Engineer: How can a small helical binder grip a site made mostly of loops, where hydrophobic and aromatic side chains sit among aspartates and exposed backbone? The target is an outer membrane beta-barrel protein from Limimaricola sp.

Target sequence: MKPSVALGLTASALAIGAAMPAAAQQFYVGGGLDYGQTSLSSPLPDDGHLSTGSVLAGVTVPMGQQFYLGAELDTSLGANYSTDYGDTVDNITRLRAVAGYRFPTYSVFATLGAVQVKGALFDGDNGTSKGTTFSLGADVPVTGNLDLRFEVIRDQVDLFNVGYRWDNTSARVAAVYRF

Starting minibinder: SLRAKLRKQKRERDDLFRQSFEALEEKAAYEAAGDDAGAEKADQMYKLIQELTIHIMKEIKKTFAEIEAEEGSHHHN

The predicted pose of the binder on its target:
Amino acid sequence: MKPSVALGLTASALAIGAAMPAAAQQFYVGGGLDYGQTSLSSPLPDDGHLSTGSVLAGVTVPMGQQFYLGAELDTSLGANYSTDYGDTVDNITRLRAVAGYRFPTYSVFATLGAVQVKGALFDGDNGTSKGTTFSLGADVPVTGNLDLRFEVIRDQVDLFNVGYRWDNTSARVAAVYRF
Amino acid sequence: SLRAKLRKQKRERDDLFRQSFEALEEKAAYEAAGDDAGAEKADQMYKLIQELTIHIMKEIKKTFAEIEAEEGSHHHN
């Protein structure tokens, strides 16, 4: 049983927000470039390369001196998808929980959450596919409020509820501004 | 048009994907009921659907290649 990605993203955001302490919250926004390699579990391989811009927003709270927890929402800007079959991706949107650890000069984090992919993987106006996503990444301070982020993201998506799996593994470079 | 042909072919592929999952579910149901003959027939249907799916995917790849050739410099010299 799968809730819609839109409903699941909304419920997850509300649950995370309700659970986080109000003190010492740190909000952030960012933008970046994503480069991914996709695969489709079908009788013949249908693999591709996906390039997108990305924008993200999130919130973290400290959980002790080094650890932090948070929530992050991101969505794609533009998409350049190349497969031998002419498939398209219009948008990828993710809502993820964040767990991280601060070292003196950088931080590392992992994320887990839900992903929604829109595109013409079927021949239709607006195919929507849903799945899970997780990542590992690092934030490296550039200035006092600006980090350079490097992240590897794995999306695992059921293709339009027909049971085949679409996978995407992306590398992301982003600038993240904390305020 | 070639784009219309591609859309039709993709609808056929997606329907075959759906049929293949239905055949696997049917096979699993026969196996759970201990009906070996039913399971074998469902397995044969699954394999036929896979062959048809491979065929349509090859046709899709060919049609898309024709679209790329017609549109000229899609590959960037």

Analyst: It has to cover the greasy surfaces without leaving buried polar groups unpartnered. Every structure and outcome discussed here is computed, not measured.

Engineer: The first round is D14→E/M57→N. The binder's D14, on helix 1, rests against target F122; M57, on helix 2, lies against S42, L44 and Y85.

Analyst: The variant is predicted to bind much more weakly, so the start stays. No reliable pose emerges. A short polar amide may suit L44 and Y85 poorly, though E14 could also contribute.

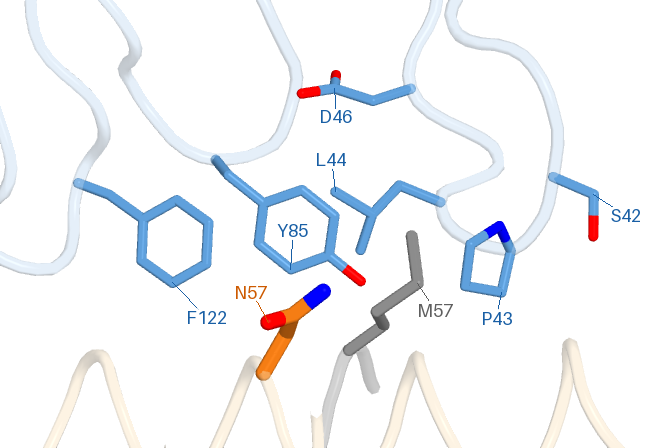
M57→N near target S42, L44 and Y85, with the old side chain gray, the new one orange and target residues blue. Dashes in these pictures mark polar contacts in a single prediction; the discussion ignores those that don't recur across predictions.

Engineer: Next is D14→S/F21→W, where the binder's F21 contacts target V162, G163 and Y164.

Analyst: Predicted binding is much tighter, making this the best design so far. S14 hydrogen-bonds to the backbone of target F122 and D123. W21 hydrogen-bonds to the F160 backbone and lies against N161 and V162, while binder I54 loses L44. Removing a negative charge near aspartates may help, as may tryptophan's ring NH, but their shares are unresolved.

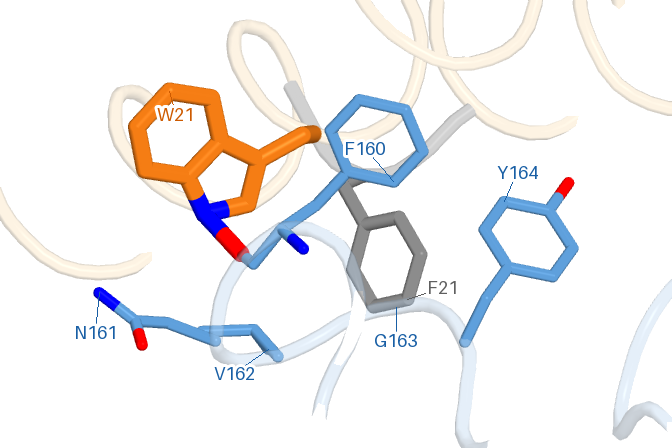
F21→W beside target F160, N161, V162 and Y164.

Engineer: Building on that, what about F17→M/R18→K? F17 sits against target L40, F160 and Y164, while R18 grazes F160.

Analyst: This is less likely to bind, by the model, and is dropped. M17 touches S42 and Y164 but loses L40 and F160, K18 skims F160 and V162, and W21 loses N161. Methionine probably fills this hydrophobic patch less well than a flat ring.

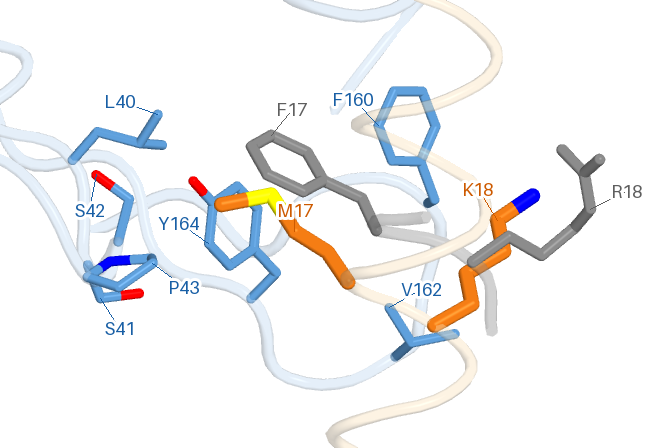
F17→M/R18→K with target L40, S42, F160 and Y164.

Engineer: And F17→M/I60→L? The binder's I60 leans on target Y85.

Analyst: The pair is predicted to bind more weakly and isn't kept. L60 still meets Y85, but M17 retains only Y164, and W21 again loses N161. New contacts elsewhere, including a salt bridge from binder R13 to target D46, apparently don't make up for that.

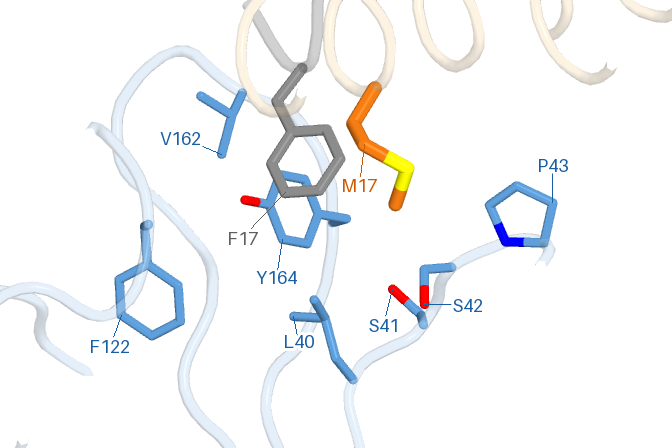
F17→M near target L40, S42 and Y164.

Engineer: Now L6→H/F17→M, where the binder's L6 only brushes target Y85.

Analyst: By the model, it is far less likely to bind, and we discard it. It has no dependable pose. Losing the F17 ring may contribute, but contacts can't explain the larger drop.

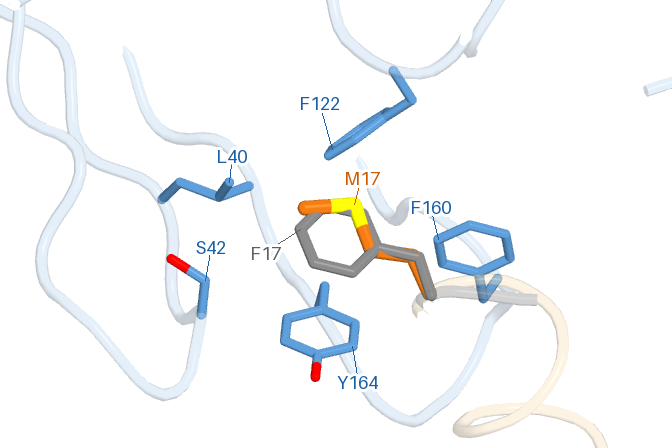
F17→M laid onto the earlier design's pose, near target L40, F160 and Y164.

Engineer: What about L6→H/R18→K, replacing residues in light contact with target Y85 and F160?

Analyst: Much weaker binding is predicted, so neither is adopted. The binder finds no convincing placement, which such slight original contacts don't explain.

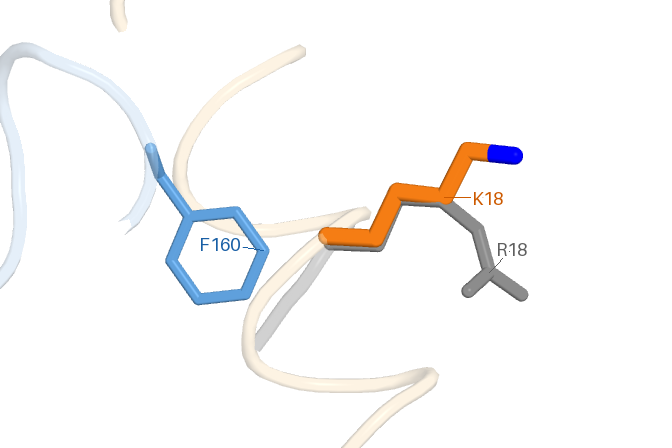
R18→K laid onto the earlier design's pose, beside target F160.

Engineer: Then comes F17→H/K58→P. F17 covers its hydrophobic patch, and K58, on helix 2, grazes target L44.

Analyst: This variant is far less likely to bind, by the model, and is set aside. Its pose is uncertain. Proline lacks the backbone NH a helix needs, and histidine is more polar than phenylalanine, so either could be responsible.

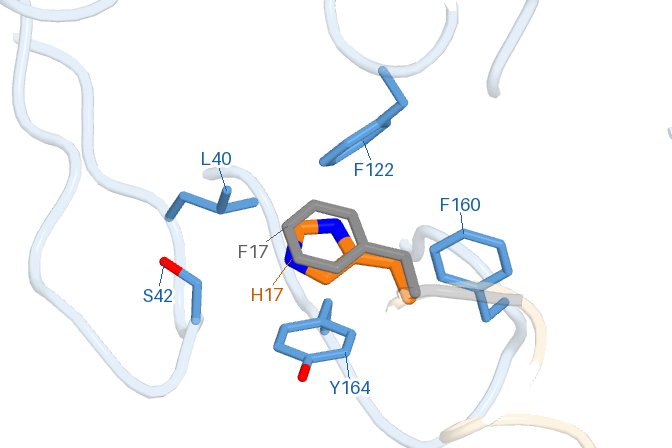
F17→H laid onto the earlier design's pose, near target L40, F160 and Y164.

Engineer: How does F17→Y/K58→R fare at those same sites?

Analyst: It is predicted to bind much more weakly, and the best design so far stands. No trustworthy pose appears. Tyrosine's hydroxyl might be awkward to bury there, though R58 can't be ruled out.

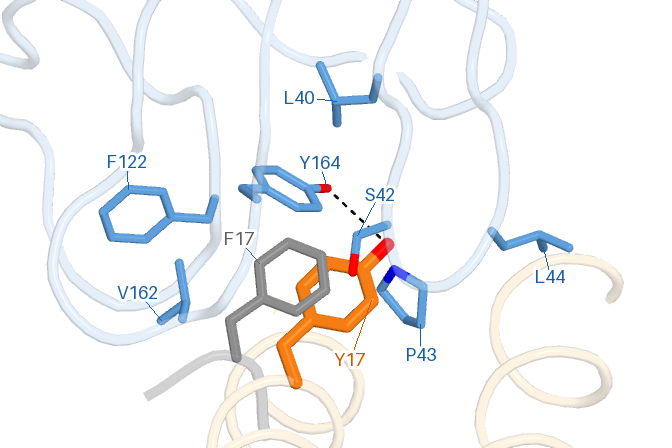
F17→Y with target L40, S42 and Y164.

Engineer: Consider K10→F/R13→H. Both original residues form salt bridges with target D87, and K10 also hydrogen-bonds to the backbone of Y85 and G86.

Analyst: The prediction is far weaker binding, so we leave it behind. There is no settled pose. Removing both positive charges plausibly leaves D87 without a partner.

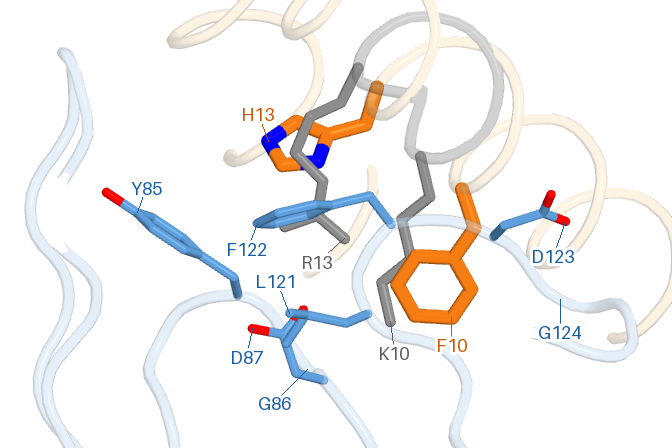
K10→F/R13→H near target Y85, G86 and D87.

Engineer: What of F17→L/I54→M? F17 spans target L40, F160 and Y164, and I54 rests on P43.

Analyst: By the model, binding becomes much less likely, and the pair is dropped. No firm pose results. Both changes stay hydrophobic, which suggests that shape matters too.

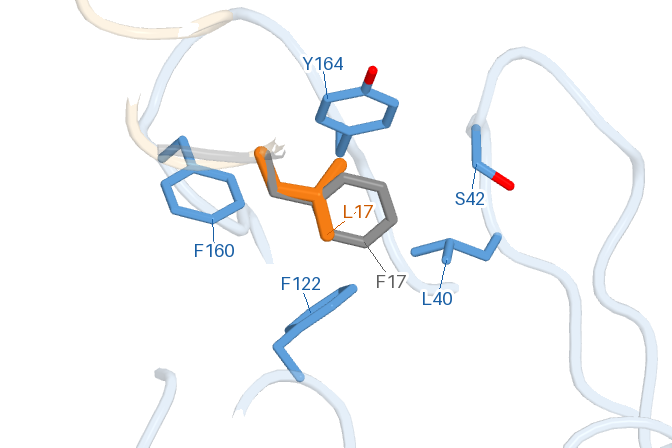
F17→L laid onto the earlier design's pose, near target L40, F160 and Y164.

Engineer: Next, L6→H/K10→L. L6 brushes target Y85, while K10 binds D87 and the backbone of Y85 and G86.

Analyst: This is predicted to bind more tightly and becomes the best design so far. H6 hydrogen-bonds to the Y85 backbone and lies against G86, while L10 only skims that loop and A120. Binder R13 gains a salt bridge with target D46, F17 gains S42, and I54 regains L44. H6 featured in two losing variants that kept K10, so it may need lysine to vacate the backbone site, although those variants had other changes too.

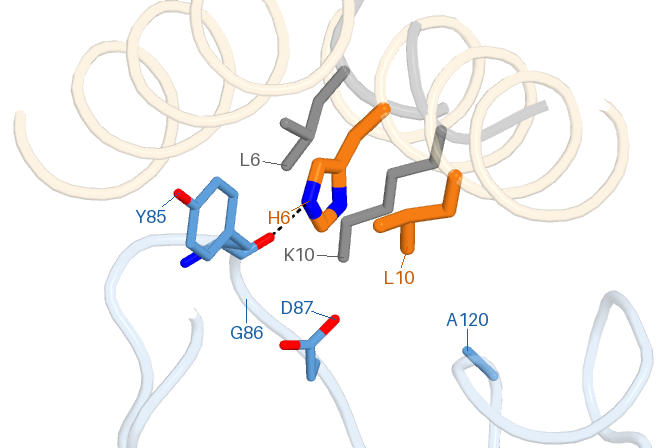
L6→H/K10→L with target Y85, G86, D87 and A120.

Engineer: From there, take L10→T/W21→Y. L10 has those light contacts, and W21 now lies against target V162 and G163.

Analyst: It is predicted to bind far more weakly, so L10 and W21 stay. The pose is unreliable. Tyrosine offers less ring surface, and threonine favors helices less than leucine; either might matter.

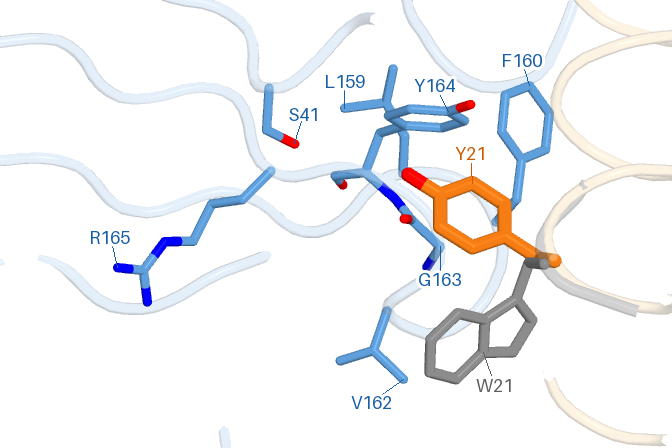
W21→Y laid onto the earlier design's pose, near target V162, G163 and Y164.

Engineer: And S20→K/M57→I? S20 hydrogen-bonds to target Y164, and M57 contacts S42, L44 and Y85.

Analyst: The model makes this much less likely to bind, and it isn't carried forward. No clear pose forms. Lysine may crowd Y164, and isoleucine, like asparagine earlier, may lack methionine's reach.

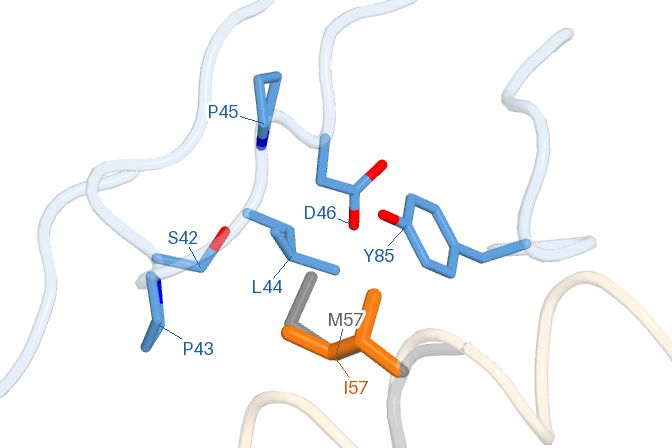
M57→I laid onto the earlier design's pose, near target S42, L44 and Y85.

Engineer: What happens with R11→D/R13→H? R11 forms a salt bridge with target D125, and R13 with D46 and D87.

Analyst: Predicted binding is much weaker, so both arginines remain. D11 makes no lasting target contact, and H13 rests on L121 instead. Losing the salt bridges while adding negative charge near aspartates is the likely cost.

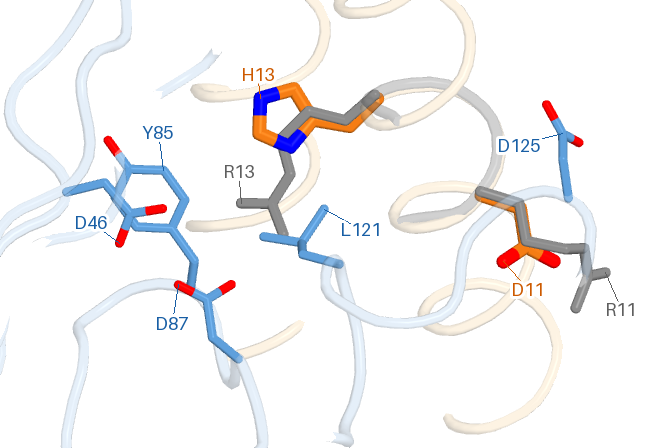
R11→D/R13→H with target D46, D87, L121 and D125.

Engineer: Now F17→K/Q50→M. F17 touches target L40, S42, F160 and Y164, and Q50, on helix 2, hydrogen-bonds to Y164.

Analyst: This is predicted to bind much more weakly and is not kept. K17 retains L40 and Y164 and forms a salt bridge with D46, but loses S42 and F160. M50 settles against P43 and L44. The new contacts probably can't replace the aromatic packing and the hydrogen bond.

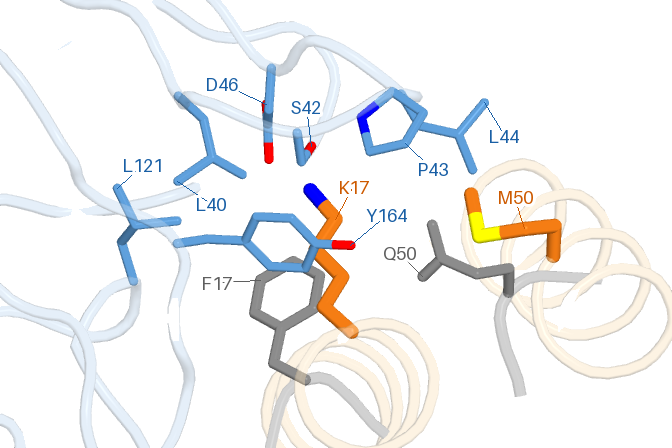
F17→K/Q50→M with target L40, P43, L44, D46 and Y164.

Engineer: Which design comes out best overall?

Analyst: The one carrying L6→H/K10→L/D14→S/F21→W. It is predicted to bind much more tightly than the start, with a confidently modelled interface.

Final sequence: SLRAKHRKQLRERSDLFRQSWEALEEKAAYEAAGDDAGAEKADQMYKLIQELTIHIMKEIKKTFAEIEAEEGSHHHN

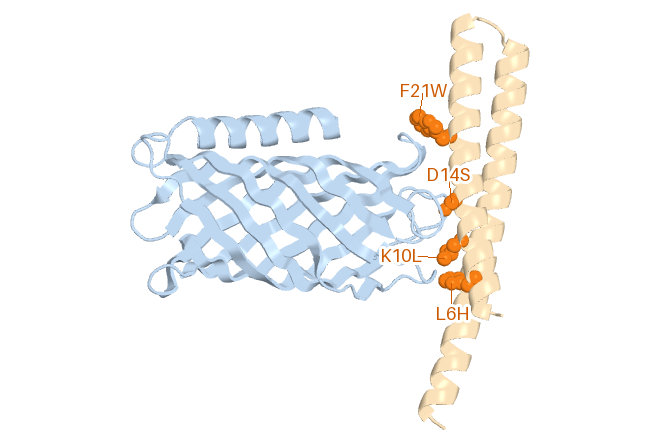
The final complex, with the target pale blue, the binder pale orange and side chains that differ from the start as orange spheres.

Engineer: So what does this target want from a binder?

Analyst: On helix 1, the predictions favor phenylalanine at 17 against target L40, F160 and Y164, and tryptophan at 21 against V162 and G163. They favor arginines at 11 and 13 facing D125, D46 and D87, and histidine at 6 bonding to the Y85 backbone, paired with leucine at 10. Position 14 suits a small neutral serine, which ends up against F160 rather than keeping its earlier hydrogen bonds. Binder S20 and Q50 supply polar partners for target Y164.

On helix 2, the favored design lays hydrophobic I54, M57, I60 and F64 across the target loops bearing P43, L44 and Y85, with K61 pairing with target D84.

The predictions argue against replacing F17, shortening M57, putting proline in a helix, or stripping the arginines that face the aspartates. Because every change came in a pair, these preferences for single positions remain inferences.